# Antibody swaps against a peptidylprolyl isomerase

The target is a bilaterian peptidylprolyl isomerase: MGVEIETLTPGDGRTFPKKGQRVVVHYVGTLADGKVFDSSRSRGKPFKFKIGHQEVIRGWEEGVAQMSVGQRAKLICSPDYAYGSKGHPGVIPPNATLTFDVDPELC

The starting antibody Fv, numbered sequentially along each chain: VH: EVQLVESGGGLVQPGGSLRLSCAASGFTYSNQSSHWVRQAPGKGLEWVAGIYLDSGSTYYADSVKGRFTISADTSKNTAYLQMNSLRAEDTAVYYCARDEESMLSIDSYWGQGTLVTVSS VL: DIQMTQSPSSLSASVGDRVTITCRASQDILARLAWYQQKPGKAPKLLISWRGRLESGVPSRFSGSGSGTDFTLTISSLQPEDFATYYCQQLYDTKYTFGQGTKVEIK

Structure prediction before any mutation:
């Protein structure tokens, strides 16, 4: 299906990351039952990636590309846009929809 | 090809100083951190210090905080550990390690180690 | 600081044995755990990241499992080259603390 974007804090609505641009985010990832499976906030360090370079799951590639400067959002990623039928054993179950609270204010 | 080469180890007196270097090559991902890990003779591994190469943020084990400083020169792809006020308990093989992080995966690469001996 | 406790401190085993090493974290580390192998006079070698992701070139007889605070490294059929010391390491916070090590010796 894809990625659904649920805005938590609006951005400027006009400044978006471009392909090849490095994006710095804090995030909290949760399973459908609300269980946290990963968080940059618990580590106290942000996660950085190059948008458009397939360094992250597809839901992030497409979702973060649609987030403007200042925007914080939940990215609700279908399994096809996350870890699919294989999941990530012990962390992500098969066919899991994942929700990420993504805050790229550190860019 | 990923390669890490430590240098700068040697014999030093208590209270002395030493600077370790770790030259790196072959890394490709965005989320890189450099770390120093030491191993005293006959003992286990002890994480000493880390630096996140994109932000410059540094972190230290309590046993070395205030005496050791980790730094990096990204133009030379080299990390450093400045060790001041050295004590006998700092005697160890010092490994540098470079981590590359992607989503739900961390790759870690290690040098061969350099010996630091703190002795009168 | 997050404390990592390995068990046992050492074990003796024969070629072909199934070997199990455990690692307990003092808090939930969201599966951010690595396993290393170290032979005398050599640098540690990463075997498994994120609890269960086997690194390239690592034999399939090595596997990781567990969640929350309790993690296990398993060698399904011990080979002569597997006699070494094994360490777990948490990668959850900013201080990447190690377990004290488990020495696997020839019986």
């Amino acid at each position: 299906m894809g990625v659904e974007i649920e805005t938590l804090t609006p951005g400027d609505g006009r400044t978006f990351p471009k392909k090849g641009q490095r994006v710095v985010v804090h995030y909290v990832g949760t399973l459908a039952d609300g269980k946290v499976f990963d968080s940059s906030r618990s580590r106290g360090k942000p996660f950085k990636f190059k948008i458009g370079h397939q360094e992250v799951i597809r839901g992030w590639e497409e979702g973060v590309a649609q987030m403007s400067v200042g925007q914080r959002a939940k990215l609700i990623c279908s399994p096809d846009y996350a870890y699919g039928s294989k999941g990530h054993p012990g962390v992500i179950p098969p066919n899991a929809t994942l929700t990420f609270d993504v805050d790229p204010e550190l860019c | 090809e990923v390669q890490l080469v430590e240098s700068g180890g040697g014999l030093v007196q208590p209270g002395g100083s030493l600077r370790l270097s770790c030259a790196a090559s072959g890394f490709t991902y965005s989320n890189q951190s450099s770390h120093w890990v030491r191993q005293a003779p006959g003992k286990g591994l002890e994480w000493v210090a880390g630096i996140y190469l994109d932000s410059g943020s540094t972190y230290y084990a309590d046993s070395v905080k205030g005496r050791f400083t980790i730094s990096a020169d990204t133009s030379k792809n080299t990390a450093y550990l400045q060790m001041n006020s050295l004590r006998a308990e700092d005697t160890a093989v010092y490994y540098c390690a470079r981590d590359e992080e992607s989503m739900l995966s961390i790759d870690s690469y290690w040098g061969q180690g350099t010996l630091v001996t703190v002795s009168s | 600081d997050i404390q990592m406790t390995q068990s046992p401190s050492s074990l003796s085993a024969s070629v072909g044995d199934r070997v199990t090493i455990t690692c307990r974290a003092s808090q939930d580390i969201l599966a951010r755990l690595a396993w290393y192998q170290q032979k005398p006079g050599k640098a540690p070698k990463l075997l498994i990241s994120w609890r269960g992701r086997l690194e390239s070139g690592v034999p399939s007889r090595f596997s990781g499992s567990g969640s929350g605070t309790d993690f296990t490294l398993t060698i399904s059929s011990l080979q002569p080259e597997d006699f070494a010391t094994y360490y777990c390491q948490q990668l959850y916070d900013t201080k990447y603390t190690f377990g004290q090590g488990t020495k696997v010796e020839i019986k």

Every structure and binding outcome here is computed rather than measured.

## Heavy aspartate 54 to asparagine, light tyrosine 92 to glycine

Are these swaps a good idea or a bad one? Neither, really: predicted binding holds steady.

In CDR-H2, asparagine keeps aspartate's contact with target Lys48, while glycine in CDR-L3 only grazes target Ser42, where tyrosine rested. Heavy Tyr52 gains a hydrogen bond to the target's Pro46 backbone, and light Arg32 loses its salt bridge to target Asp38. These changes may offset each other. The starting design remains the incumbent.

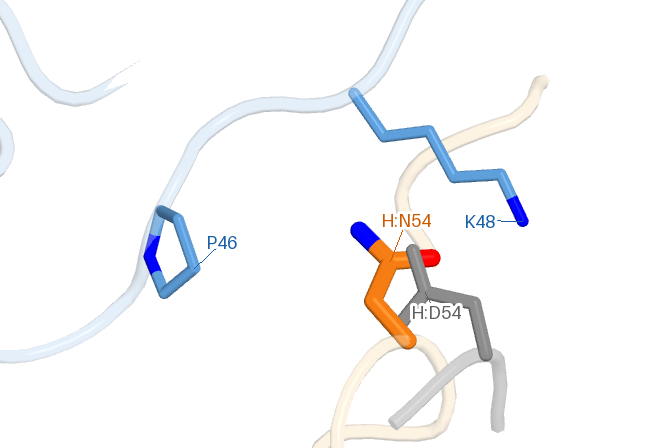
Heavy aspartate 54 (gray) to asparagine (orange), with target Pro46 and Lys48 (blue). The close-ups each come from a single predicted structure, whose polar contacts are dashed; the description keeps to bonds found in a majority of the models.

## Light arginine 32 to glutamate

Is this candidate predicted to strengthen or weaken binding? To weaken it greatly, so it is dropped.

This CDR-L1 arginine pairs with target Asp38 and lies against target Arg43 despite their like charges. With glutamate, no reliable bound structure emerges, plausibly because an acid now faces an acid.

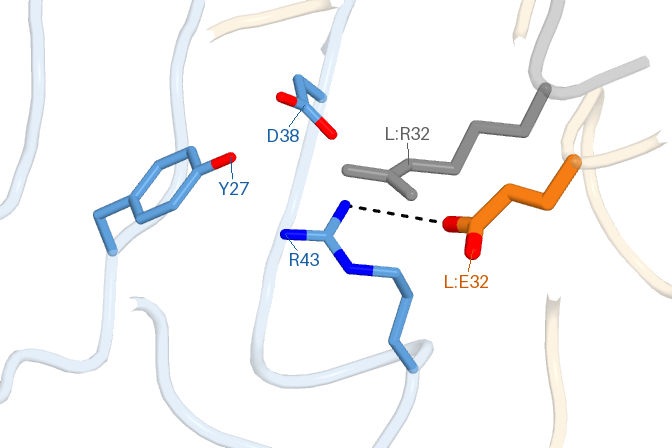
Light arginine 32 to glutamate, with target Tyr27, Asp38 and Arg43.

## Heavy tyrosine 29 to lysine

Does this swap hold the target more firmly than the incumbent does? Yes, the prediction is firmer, and lysine stays.

Neither residue at this CDR-H1 position makes lasting contact, so the effect is presumably indirect. Heavy Leu104 picks up target Phe37, and light Arg51 moves its hydrogen bond from the backbone of target Pro89 to that of Gly90.

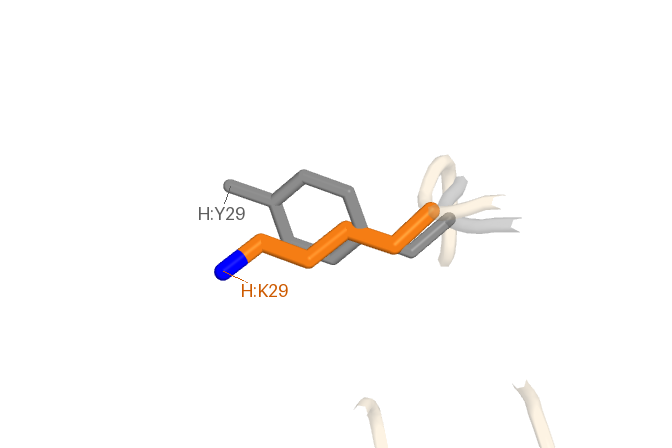
Heavy tyrosine 29 to lysine, with no target residue close enough to draw.

## Heavy aspartate 54 to glutamate, light arginine 51 to tryptophan

Up, down or flat: where does predicted binding go? Down, and the incumbent stands.

Heavy Asp54 now has a salt bridge to target Lys48, and the longer glutamate pairs with target Arg22 instead. In CDR-L2, tryptophan trades arginine's backbone hydrogen bond for contact with target Phe37, His88 and Val91. Heavy Leu104 loses Val91 and light Trp50 loses His88, which suggests crowding, though either swap could be responsible.

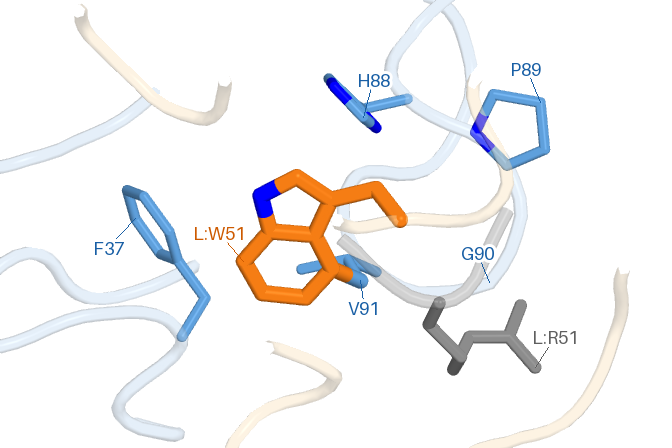
Light arginine 51 to tryptophan, with target Phe37, His88, Gly90 and Val91.

## Heavy aspartate 54 to asparagine

Is asparagine a good idea on its own? A bad one here: predicted binding falls sharply, and aspartate stays.

The neutral amide still touches target Lys48 but cannot form the salt bridge, and a new one between heavy Glu101 and target Lys45 does not make up the loss. Why was this swap tolerated earlier? That incumbent lacked the Lys48 bridge, and light 92 changed too, so context probably matters.

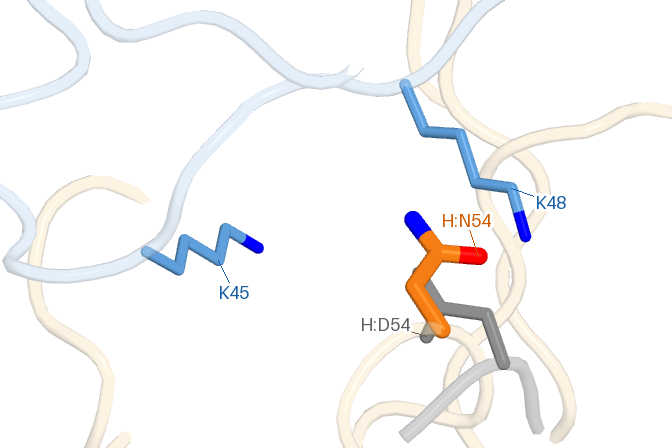
Heavy aspartate 54 to asparagine, with target Lys45 and Lys48.

## Heavy asparagine 31 to threonine, light glycine 52 to serine

Should we expect stronger or weaker binding from this pair? Much weaker, so neither is kept.

Heavy Asn31, in CDR-H1, lies along the target strand at Phe47 and Lys48 and hydrogen-bonds to the Lys48 backbone. Light Gly52, in CDR-L2, just brushes target Pro89. The candidate has no dependable bound structure. Threonine may be too short for that bond, or serine may strain its loop.

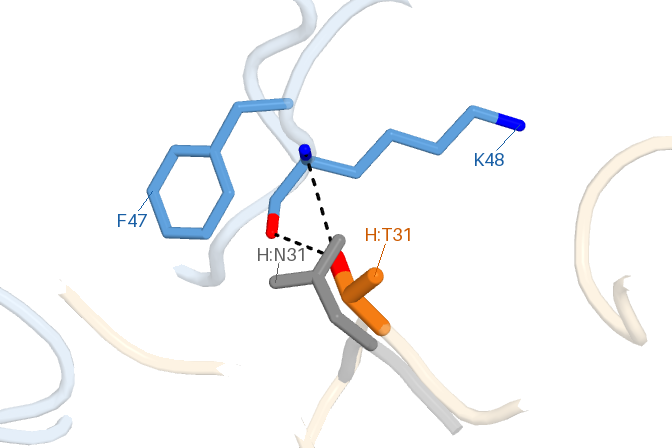
Heavy asparagine 31 to threonine, with target Phe47 and Lys48.

## Light alanine 31 to methionine

Is the modelled grip firmer with methionine? Yes, and this candidate becomes the incumbent.

Alanine in CDR-L1 hardly reaches target Val91, whereas methionine settles against both Val91 and Phe37. Light Trp50 also shifts from target His88 to Val91. A long, flexible, nonpolar side chain seems to suit this hydrophobic patch.

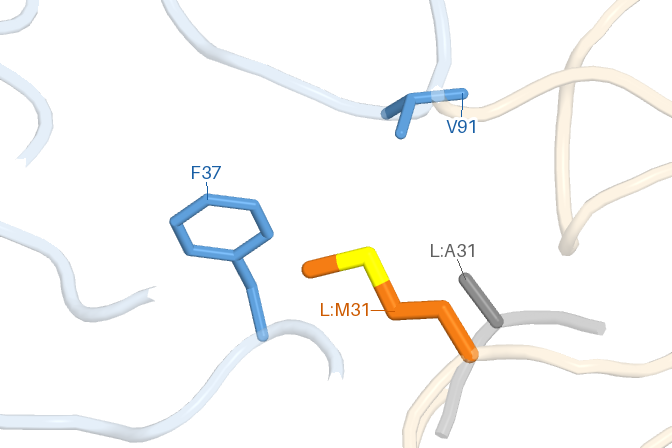
Light alanine 31 to methionine, with target Phe37 and Val91.

## Light arginine 53 to phenylalanine

Does predicted binding rise, fall or stay level? It falls, and arginine remains.

Both residues meet target His88 from CDR-L2, so the direct contact explains little. The cost may lie elsewhere: light Met31 loses target Phe37, and light Tyr92 no longer rests on target Arg43.

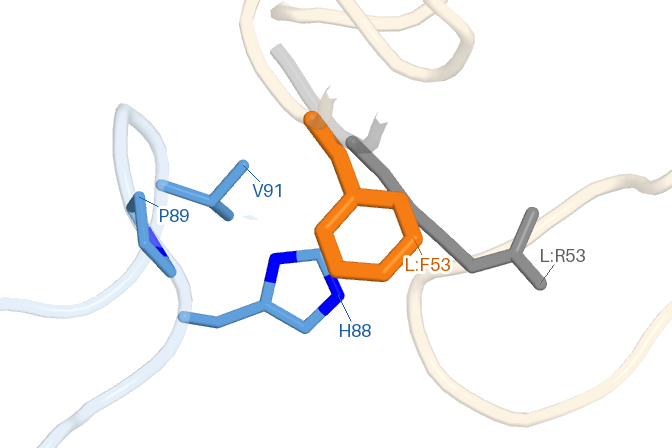
Light arginine 53 to phenylalanine, with target His88, Pro89 and Val91.

## Heavy aspartate 54 to leucine

Good idea or bad? Bad: computed binding drops steeply, and the swap is discarded.

In this incumbent, aspartate touches target Lys48 without a salt bridge, yet leucine yields no trustworthy complex. A hydrophobic side chain probably fits poorly among the target's basic residues here.

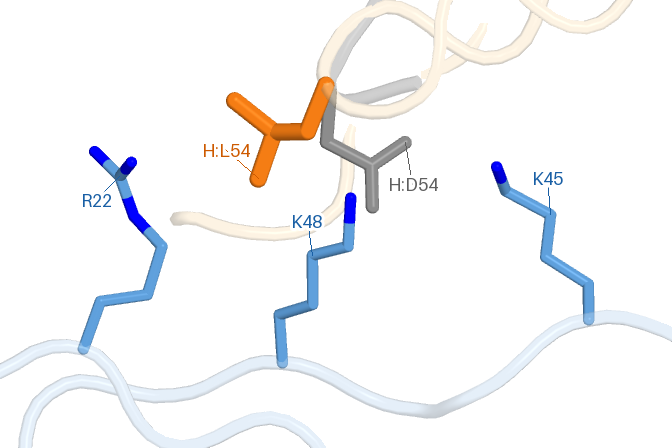
Heavy aspartate 54 to leucine, with target Arg22, Lys45 and Lys48.

## Light tyrosine 92 to histidine

Is histidine predicted to strengthen or weaken binding? To weaken it, so tyrosine stays.

Tyrosine now rests on Ser42 and Arg43 in a target helix and hydrogen-bonds to both, reaching Arg43 through a backbone bond. The smaller histidine only skims them. Glycine passed earlier, but alongside another swap and when tyrosine had fewer contacts to lose.

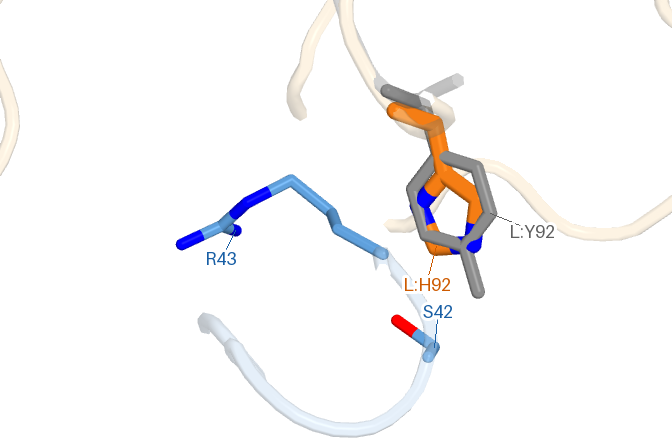
Light tyrosine 92 to histidine, with target Ser42 and Arg43.

## Heavy asparagine 31 to isoleucine

Would isoleucine hold the target more firmly? No, far less firmly by prediction, and the incumbent stands.

As with the threonine pair, no convincing complex forms, and this time the swap acts alone. Both replacements branch near the backbone and lack asparagine's amide, so the hydrogen bond to the target's Lys48 backbone is a likely casualty.

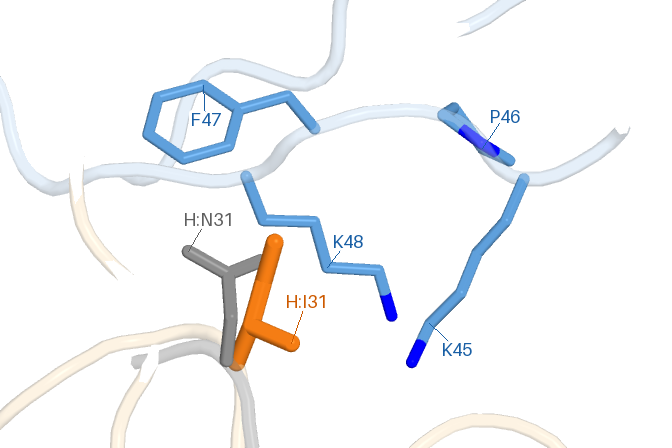
Heavy asparagine 31 to isoleucine, with target Lys45, Pro46, Phe47 and Lys48.

## Heavy leucine 104 to tyrosine, light tryptophan 50 to methionine

Up, down or flat for this pair? Far down in the prediction, and both are rejected.

From CDR-H3, leucine nestles among target Phe37, Tyr83, His88, Val91 and Ile92. Tyrosine retains only Tyr83 and a backbone hydrogen bond to His88. In CDR-L2, tryptophan covers target Asp38 and Val91, while methionine merely grazes Val91. Both swaps shed close contact, so the blame cannot be divided.

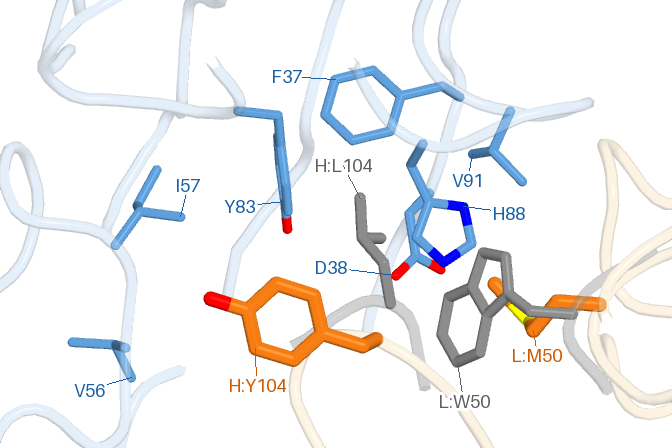
Heavy leucine 104 to tyrosine and light tryptophan 50 to methionine, with target Phe37, Asp38, Tyr83, His88 and Val91.

## Heavy serine 30 to tyrosine

Is this a good idea for binding? No, predicted affinity drops, and serine is retained.

Serine in CDR-H1 hydrogen-bonds to target Glu55. Tyrosine gives that up to lie against target Arg22, Phe49 and Lys50, with a hydrogen bond to Lys50. Meanwhile, light Tyr92 loses its hydrogen bond to target Ser42 and its seat on Arg43. Added bulk at one edge may unsettle the other.

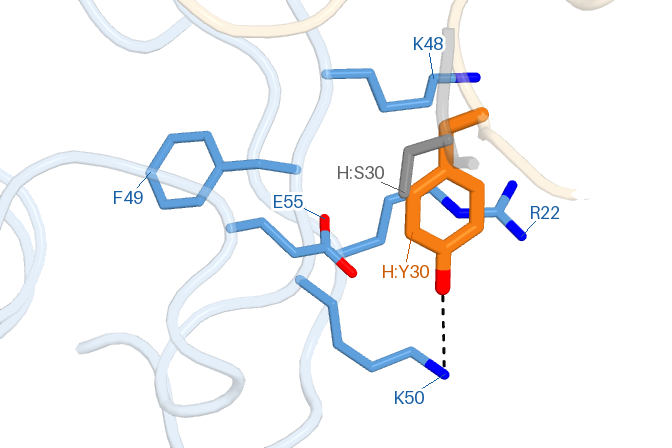
Heavy serine 30 to tyrosine, with target Arg22, Phe49, Lys50 and Glu55.

## Light arginine 32 to lysine, light arginine 53 to methionine

Do these swaps strengthen or weaken modelled binding? They weaken it greatly, so both arginines stay.

Lysine keeps the salt bridge to target Asp38 but exchanges contact with Arg43 for a hydrogen bond to the target's Ser39 backbone. Methionine touches target His88 and adds Pro89. Light Met31 and Tyr92 both lose contacts. Whichever swap is responsible, keeping the salt bridge is not enough.

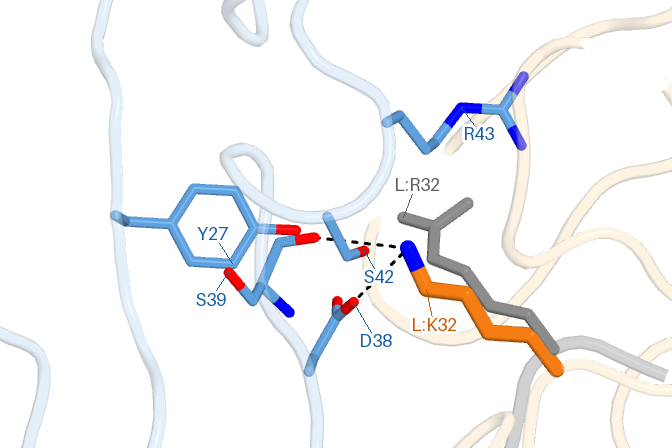
Light arginine 32 to lysine, with target Asp38, Ser39 and Arg43.

## Light leucine 91 to phenylalanine

Is the target expected to be held more firmly? Yes, and phenylalanine joins the incumbent.

Leucine in CDR-L3 only brushes target Arg43, and phenylalanine makes no persistent contact. Heavy Asp54, however, gains a salt bridge to target Lys45. The ring may help position the binding loops, though its own contacts offer no explanation.

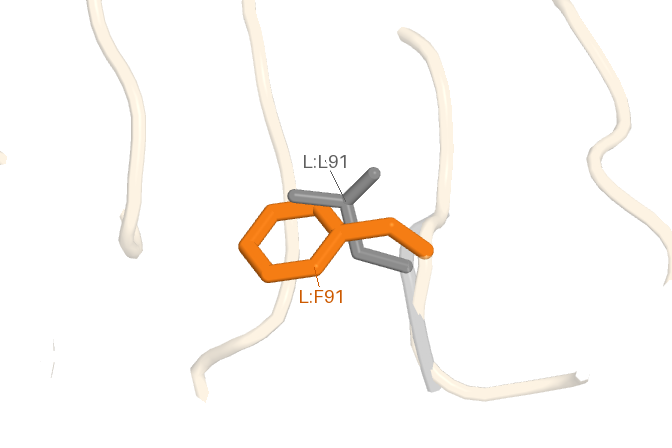
Light leucine 91 to phenylalanine, with no target residue close enough to draw.

## Light arginine 32 to asparagine

Which way does predicted binding move? Steeply down, and the incumbent is unchanged.

No credible complex emerges. Short, neutral asparagine cannot form a salt bridge to target Asp38 and probably cannot reach across to Arg43. Taken with glutamate and lysine, this suggests that arginine's shape matters along with its charge.

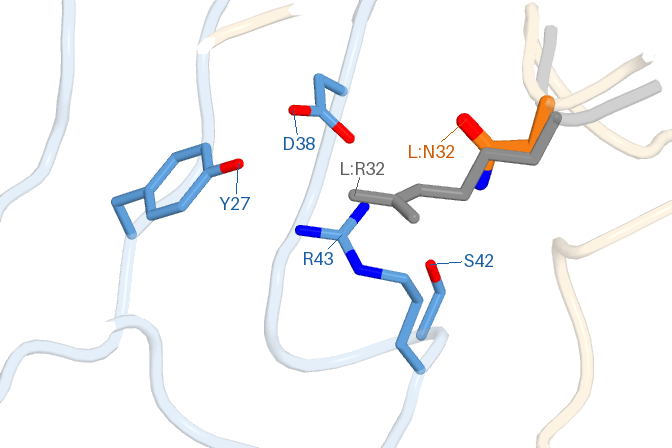
Light arginine 32 to asparagine, with target Asp38, Ser42 and Arg43.

## Heavy serine 57 to asparagine, heavy isoleucine 106 to threonine

Good idea or bad? Good: predicted affinity rises, and both swaps are kept.

Neither heavy 57 in CDR-H2 nor heavy 106 in CDR-H3 makes sustained contact with the target, before or after. The contacts do not explain the gain, and neither swap can be credited alone.

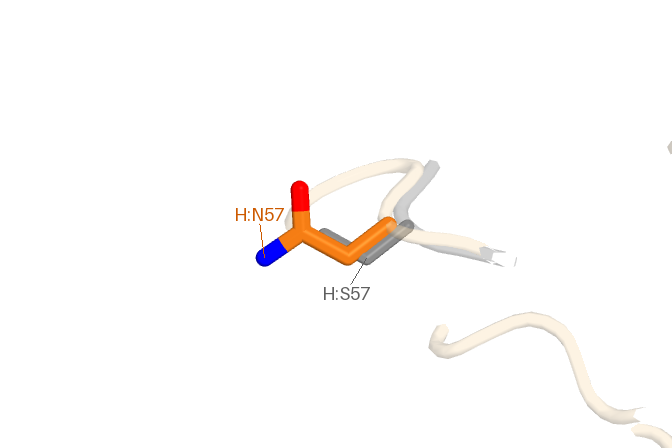
Heavy serine 57 to asparagine, with no target residue close enough to draw.

## What this target wants

The best design carries heavy Lys29, Asn57 and Thr106 with light Met31 and Phe91, and is predicted to bind far better than the start: VH: EVQLVESGGGLVQPGGSLRLSCAASGFTKSNQSSHWVRQAPGKGLEWVAGIYLDSGNTYYADSVKGRFTISADTSKNTAYLQMNSLRAEDTAVYYCARDEESMLSTDSYWGQGTLVTVSS VL: DIQMTQSPSSLSASVGDRVTITCRASQDILMRLAWYQQKPGKAPKLLISWRGRLESGVPSRFSGSGSGTDFTLTISSLQPEDFATYYCQQFYDTKYTFGQGTKVEIK

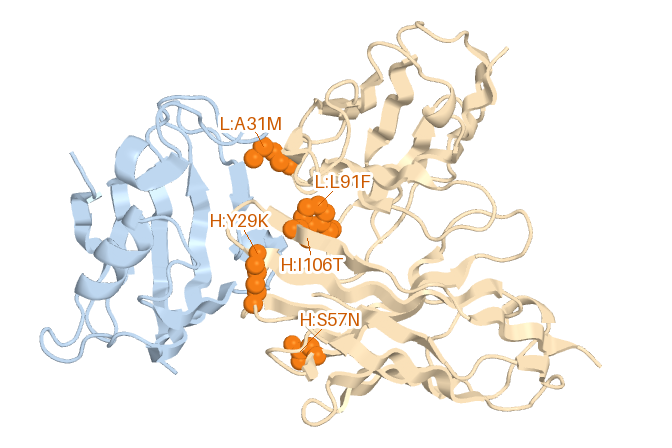
The whole final complex, with the target pale blue, the binder pale orange and the changed side chains as orange spheres.

The predictions favor a nonpolar center supplied by CDR-H3. Heavy Met103, never swapped, sits among target Phe47, Val56, Ile57, Trp60 and Phe100. Heavy Leu104, light Met31 and light Trp50 together cover the patch around target Phe37 and Val91.

Around that center, they favor specific polar partners: heavy Ser30 for target Glu55, heavy Asn31 for the Lys48 backbone, and heavy Asp54 beside Lys45 and Lys48. On the light chain, Arg32 suits target Asp38, Tyr92 suits Ser42 and Arg43, and Arg51 and Arg53 line the loop from His88 to Val91.

They disfavor replacing light Arg32, putting branched side chains at heavy 31 or leucine at heavy 54, and adding rings that win local contacts while their neighbors lose theirs. Positions without steady contact also deserve attention, since most of the retained swaps lie there.